The starting design was a minibinder of 79 residues, modelled against the toxin ParE1/3/4, or possibly one domain of that protein. Every structure and outcome described here was computed, so a variant called better or worse was judged by prediction and not by a measured affinity.

Target sequence: MTRLTVSAEAQVDLDGIAEYIARDNLAAAEQFVDKLAGMFDRLCEGPGIGSPRDDLMPGLRGRAFGSYIIYYLARHEVLEIVRVIHGARDQAKIFGALPNPSD

Starting design: NPSEELAELLERLYERAGEDPDLARFIRAVARGRWGNPPFARIFIRLLKAAAEQTEDEEVRELLEKAIEELERILEEQQ

Predicted complex (target, then binder):
């Protein structure tokens, strides 16, 4: 049975996203979180629904979720949410990788 | 349900928030969400705190603070 873990950095990401949305619409913030939790369940059941992002970190996968990208690692029976980042941000800079011109 | 006390607090909140349609929609959505799930319990706590800071209804704020305490207790028991 795959166990879900959320990294400290991803928790900060989620907290900030929820707070940002809640300043405009509290119900929308809760709806976003609920739908995100459902996506995490789907990732636990089938980690292959995301795309490989080894360019950012070895073994990393990414799955688009609205305007955000869920970054995760799937190991043995553990799914680790590494980051949840707005797609407009510089992903390579965030992961400490050199900018990728083709992105 | 493992968190029926929290669900009852949220239901009372919904009934008391009826004059504030944005708050009522928020409370209903939270009540239907996955507030007992540890990875998301911290987020629900932040959302409830944001609601407590935004409301001008002291009775609603008090209920929100009780709901926050219940979520914090649930999170501690799961550690």

The binder lay across a mostly helical face of the target, and its third helix supplied most of the contacts. From that helix, P39 met target V6, R42 met target Q11, and R46 formed a salt bridge with target D15. Binder F40, I43, F44 and L47 together covered a nonpolar patch made of target L14, A18, A29, V33, A37 and F40, while binder Q54 reached target L26.

From the second helix, binder F26 rested against target L26 and E30, and binder A29 also touched E30. In the loop between these helices, binder R34 lay over target A37 and formed a salt bridge with target D41. This design was the first lead, and all changes below are to the binder.

## Variant 1: A29S

The first change, A29S, was predicted to make no real difference to binding. The alanine in the second helix had touched target E30, and serine kept that contact while adding a hydrogen bond to it. An exposed hydrogen bond often earns little, because both partners must give up water to form it, and that may have been the case here. The lead kept its alanine.

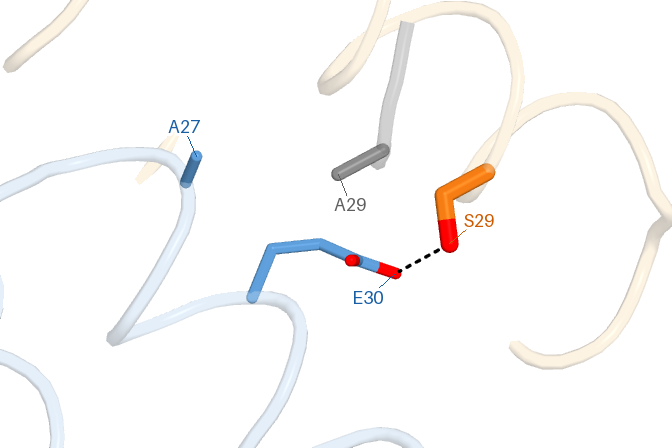
The A29S change is shown near target A27 and E30, with the old side chain in gray, the new one in orange and the target's residues in blue. Each close-up shows one of several predicted models, with close polar atoms joined by dashes; the discussion ignores those that don't recur across predictions.

## Variant 2: V30T

For V30T, the computed affinity showed no departure from the current lead. Binder V30, also in the second helix, only grazed target E30, and threonine did the same. The two side chains have nearly the same branched shape, and exchanging a methyl group for a hydroxyl evidently mattered little at so marginal a contact. The change was not kept.

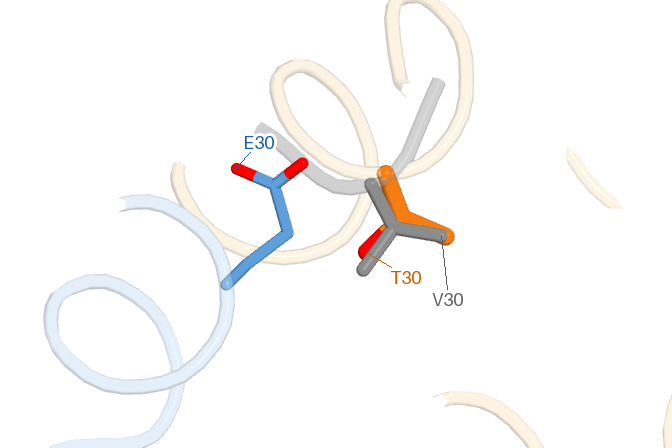
Binder position 30 is shown for V30T, together with target E30.

## Variant 3: L47I

The L47I variant was expected to bind on a par with the current lead. In the third helix, leucine had touched target A18 and A29, whereas isoleucine touched target A22 and A29. Nearby, binder R46 gained contact with target E19, and binder A51 with target L26. An equally large hydrocarbon seems to have rearranged the packing over these alanines without improving it, and leucine stayed.

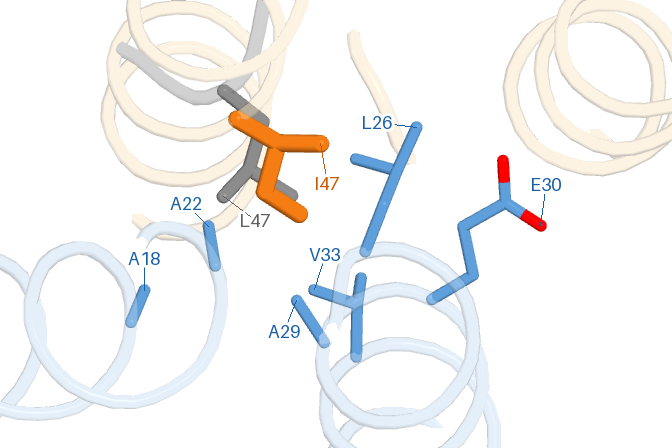
The L47I change is seen among target A18, A22, L26, A29, E30 and V33.

## Variant 4: F40E/L47M

The binder was next altered by F40E/L47M, and its predicted grip loosened greatly. Binder F40 had rested against target V33, A37 and F40, and binder L47 against target A18 and A29. The variant could not be placed reliably on the target, so its new contacts were unknown.

The likelier cause was F40E, since a carboxylate is costly to bury among nonpolar groups, whereas methionine preserves much of the character of leucine. Neither change was tested alone, however, and both were discarded.

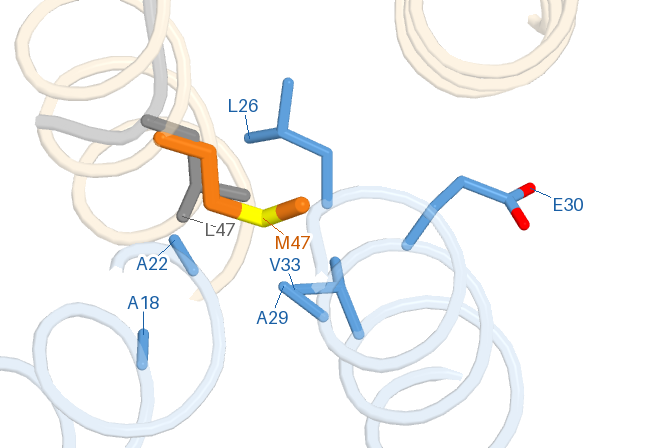
The L47M change from this pair is shown with target A18, A22, L26, A29, E30 and V33.

## Variant 5: F44N/R46Y

Introducing F44N/R46Y into the third helix left predicted binding about as it was. Asparagine lost the contact that binder F44 had made with target V33. Tyrosine gave up the salt bridge from binder R46 to target D15 and leaned against target E19 instead. Elsewhere, binder D22 gained contact with target A27, while binder F26 lost target L26.

Either the original contacts were of modest value or the gains offset the losses. The lead remained unchanged.

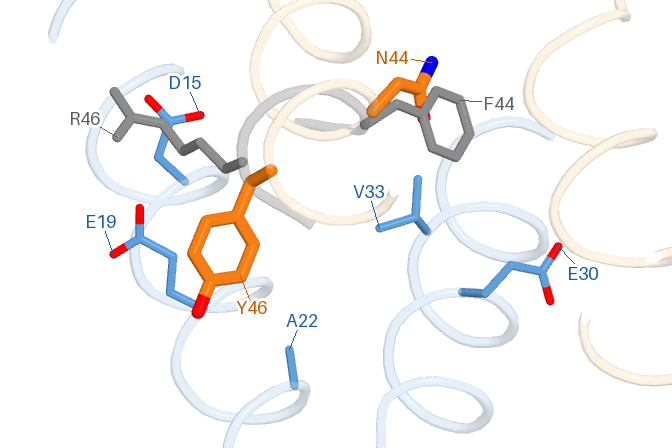
F44N and R46Y appear alongside target D15, E19, A22, E30 and V33.

## Variant 6: R25Y/R34H

The pair R25Y/R34H was predicted to hurt binding. Binder R25, in the second helix, had only brushed target A27, but the loop residue R34 had covered target A37 and paired with target D41. No dependable model of the new complex emerged. Histidine is shorter than arginine and mostly uncharged at neutral pH, so loss of the salt bridge was a plausible cause, though the tyrosine may have contributed. Neither change was retained.

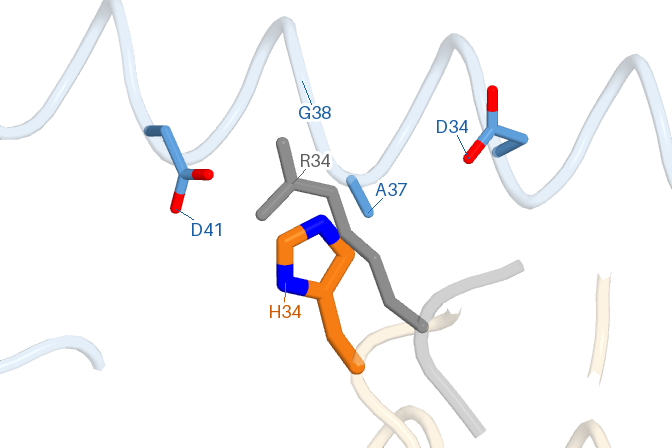
The R34H change is drawn with target D34, A37, G38 and D41.

## Variant 7: F26H/F44L

With F26H/F44L, the computed affinity declined from that of the current lead. Binder F26 had lain against target L26 and E30, and binder F44 against target V33. The variant's position on the target was too uncertain for its contacts to be read.

Position 44 had already accepted asparagine in another pair, which cast more suspicion on F26H. A smaller, more polar ring might cover the target leucine less well, but this remained an inference. The pair was dropped.

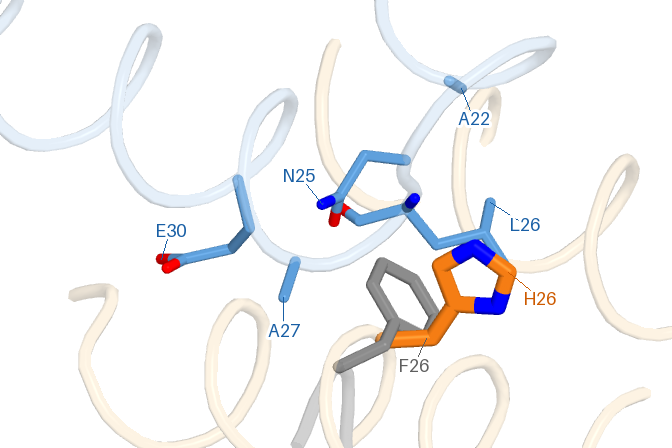
F26H is shown near target A22, N25, L26, A27 and E30, with the variant laid onto the earlier design's pose.

## Variant 8: P39V/I43M

The P39V/I43M variant was expected to bind more strongly than the current lead. At the beginning of the third helix, valine maintained proline's contact with target V6. One turn along, isoleucine had touched target L14 and V33, and methionine kept both while extending to target F32 and L36. Binder A51 also came into contact with target L26.

The long, flexible methionine may have filled the nonpolar patch more completely. Valine, for its part, restored a backbone NH that proline lacks. Their contributions could not be separated, and both passed into the new lead.

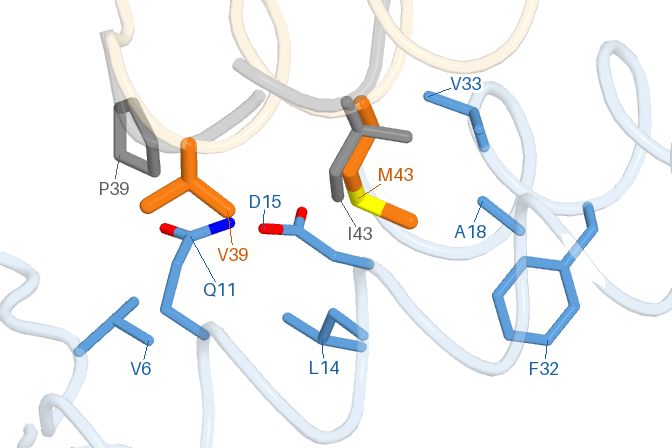
P39V and I43M are shown against target V6, Q11, L14, D15, A18, F32 and V33.

## Variant 9: D22E

A single change in the second helix, D22E, tightened the predicted grip. Neither aspartate nor glutamate made a lasting contact with the target. The contact differences lay at binder M43, which gained target A18 and lost target F32.

The contacts did not clearly explain the improvement. Glutamate generally suits a helix better than aspartate, so an indirect effect on the binder's structure was possible. D22E was carried forward.

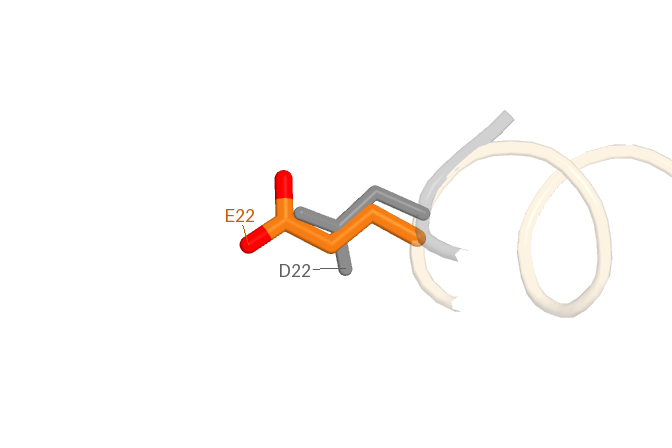
The D22E change is shown alone, as no target residue lies close enough to be drawn.

## Variant 10: F44M

The change F44M left modelled binding essentially as it stood. Methionine touched target V33, just as the phenylalanine in the third helix had done. An aromatic ring was apparently not required for this contact, and a flexible nonpolar chain offered no advantage. The lead kept F44.

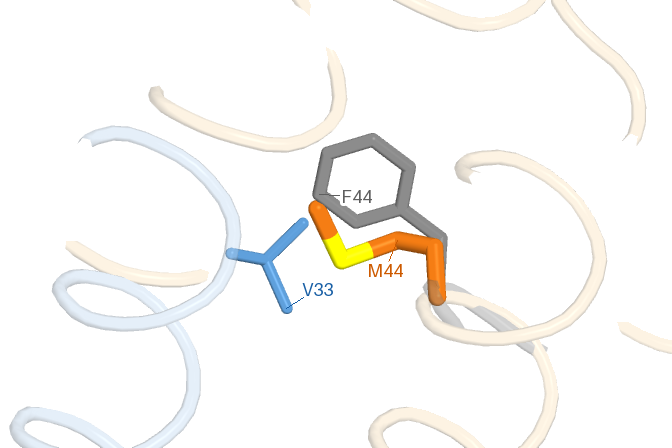
Binder position 44 is shown for F44M beside target V33.

## Variant 11: R42Y

The next change, R42Y, was predicted to help binding by a large margin. Arginine in the third helix had lain against target Q11 without forming a salt bridge, and tyrosine met the same residue.

Since the partner was unchanged, the contacts alone did not account for the size of the gain. A flat ring may have offered the glutamine a broader surface while sacrificing less freedom of motion than arginine. The variant became the lead.

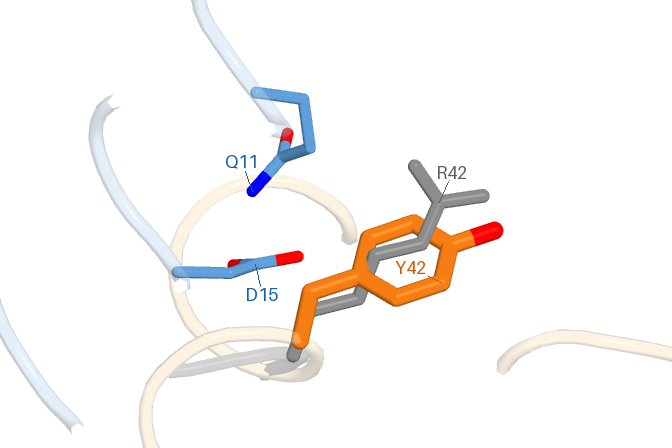
The R42Y change is seen with target Q11 and D15.

## Variant 12: R34E

For R34E, predicted affinity fell below that of the current lead. The loop arginine had covered target A37 and bridged to target D41, whereas glutamate held no persistent contact with the target. Reversing the charge removed an attraction and may have introduced repulsion from the aspartate.

This single change isolated the value of R34 and supported the earlier reading of R25Y/R34H. Arginine was retained.

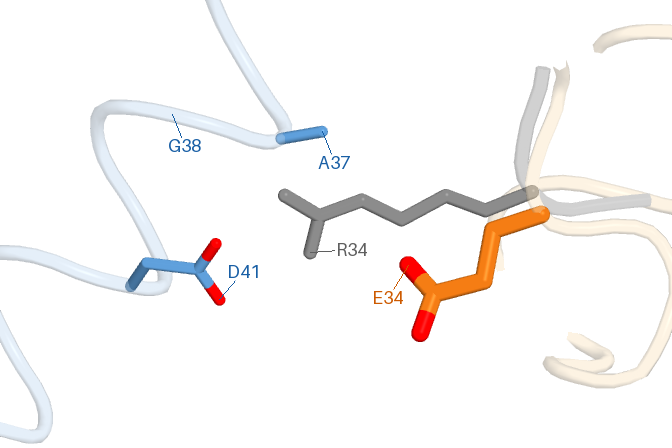
R34E is shown in the binder's loop with target A37, G38 and D41.

## Variant 13: F26K/L47Y

The F26K/L47Y variant was expected to bind far more weakly than the current lead. In that lead, binder F26 touched target L26 and E30, and binder L47 sat among target A18, A22, A29, E30 and V33. The calculation gave no trustworthy arrangement for the altered binder.

Lysine replaced a nonpolar ring with a charged chain, while tyrosine brought extra bulk and a hydroxyl into a closely surrounded site. Either could have disrupted the packing, and both were rejected.

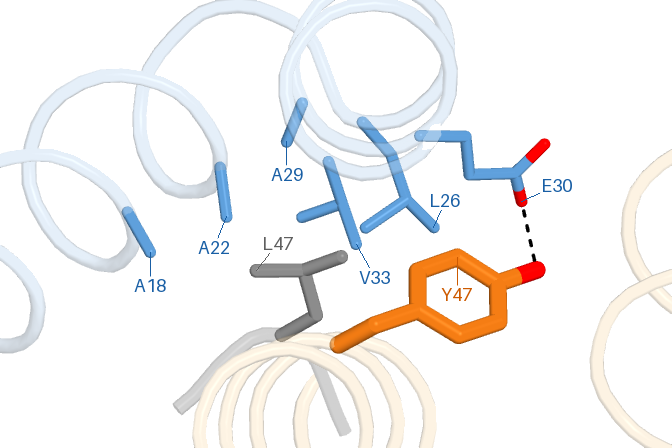
The L47Y change from this pair is drawn among target A18, A22, L26, A29, E30 and V33.

## Variant 14: R25S

When the binder was altered by R25S, its predicted grip stayed much the same. In the current lead, this arginine of the second helix had no regular partner on the target, and serine acquired none. Its length and charge thus appeared dispensable, in contrast to those of binder R34. With nothing gained, the change was not adopted.

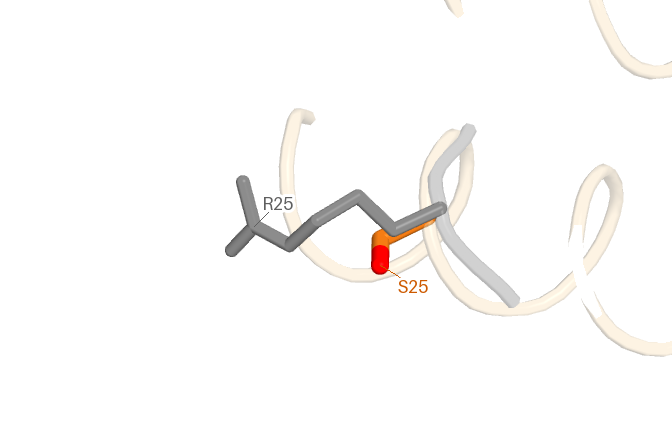
The R25S change is shown with no target residue near enough to be included.

## Variant 15: A29G/R34G

Together, A29G/R34G weakened predicted binding. Glycine at binder position 29 kept only a glancing contact with target E30, and glycine at position 34 lost both target A37 and the salt bridge to target D41. Binder M43 regained target F32, but binder R46 lost contact with target E19.

The decline agreed with the other replacements of R34. Glycine also tends to destabilize helices, so A29G may have shared the responsibility. The lead was unchanged.

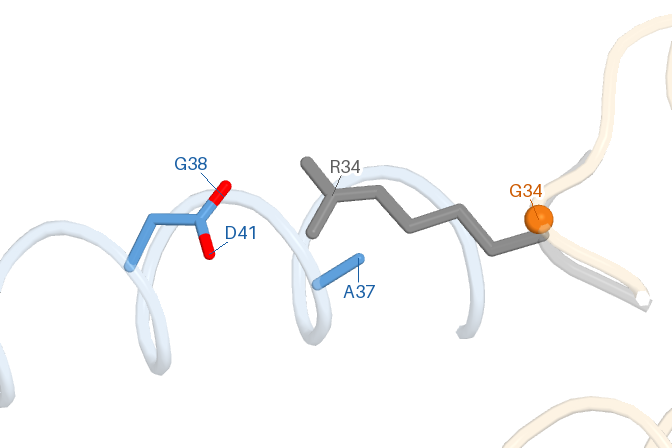
The R34G change is shown near target A37, G38 and D41.

## Variant 16: F44Y/L75I

The combination F44Y/L75I was predicted to help binding. Tyrosine preserved the contact between binder position 44 and target V33. Position 75, in the fourth helix, stayed clear of the target as either leucine or isoleucine.

No new contact explained the gain. The added hydroxyl might have suited a partly exposed site, or isoleucine might have adjusted the binder's own packing. Both changes entered the lead, with neither tested alone.

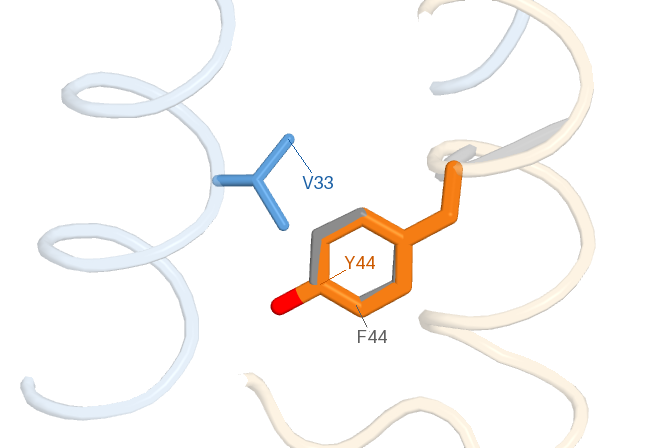
The F44Y change is shown next to target V33.

## Variant 17: R46V/A50V

With R46V/A50V, the computed affinity stayed level with the current lead. Binder R46 by then touched target D15 and E19, and its salt bridge ran to E19. Valine kept both contacts but could not form the bridge. One turn along the third helix, A50V extended a contact with target A22 to include target R23 and L26.

Meanwhile, binder Q54 lost its contact with target L26 and its hydrogen bond to the backbone of target A22. The added packing may simply have balanced these losses, and the pair was not kept.

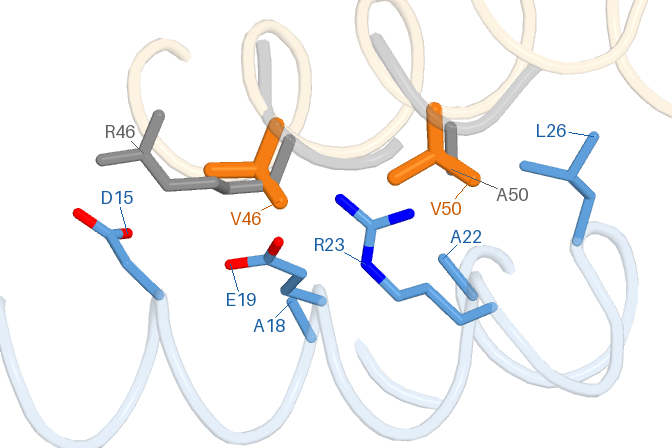
R46V and A50V are shown with target D15, A18, E19, A22, R23 and L26.

## What the predictions favored

The best design overall was variant 16, which carried D22E, P39V, R42Y, I43M, F44Y and L75I. It was predicted to bind far better than the starting design, and its interface was modelled with confidence.

Final design: NPSEELAELLERLYERAGEDPELARFIRAVARGRWGNPVFAYMYIRLLKAAAEQTEDEEVRELLEKAIEELERIIEEQQ

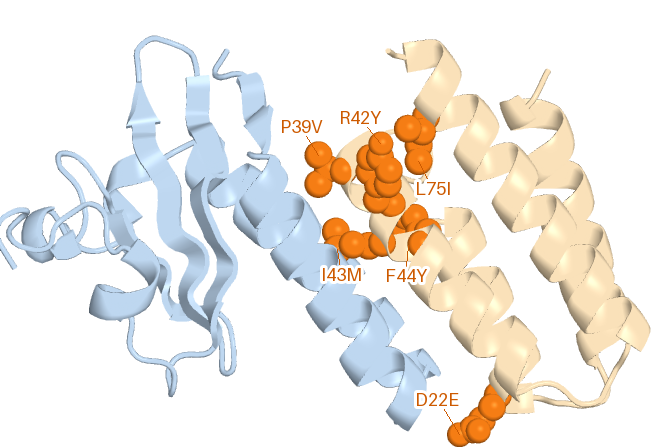
The whole final complex is shown with the target in pale blue, the binder in pale orange and the side chains that differ from the start as orange spheres.

The predictions favored a nonpolar center on the binder's third helix. Binder F40 lay against target A37 and F40, binder M43 reached target L14, A18, V33 and L36, and a leucine or isoleucine at position 47 covered the patch around target A22 and A29. Binder F26 flanked this center at target L26 and E30. Binder V39, which arrived together with M43, touched target V6 and in the final model made a backbone hydrogen bond to target Q11.

At the edges, the clearest preferences were for tyrosine at binder position 42, against target Q11, and arginine at position 34, paired with target D41. Positions 25, 44 and 46 were more permissive, although the best design had tyrosine at 44 and kept the salt bridge from binder R46 to target E19. The glutamate at binder position 22 was favored without directly engaging the target.

The predictions argued against removing R34. On the weaker evidence of paired changes, they also disfavored a charge at binder position 40, a polar or charged replacement for F26, and a bulky polar ring at position 47.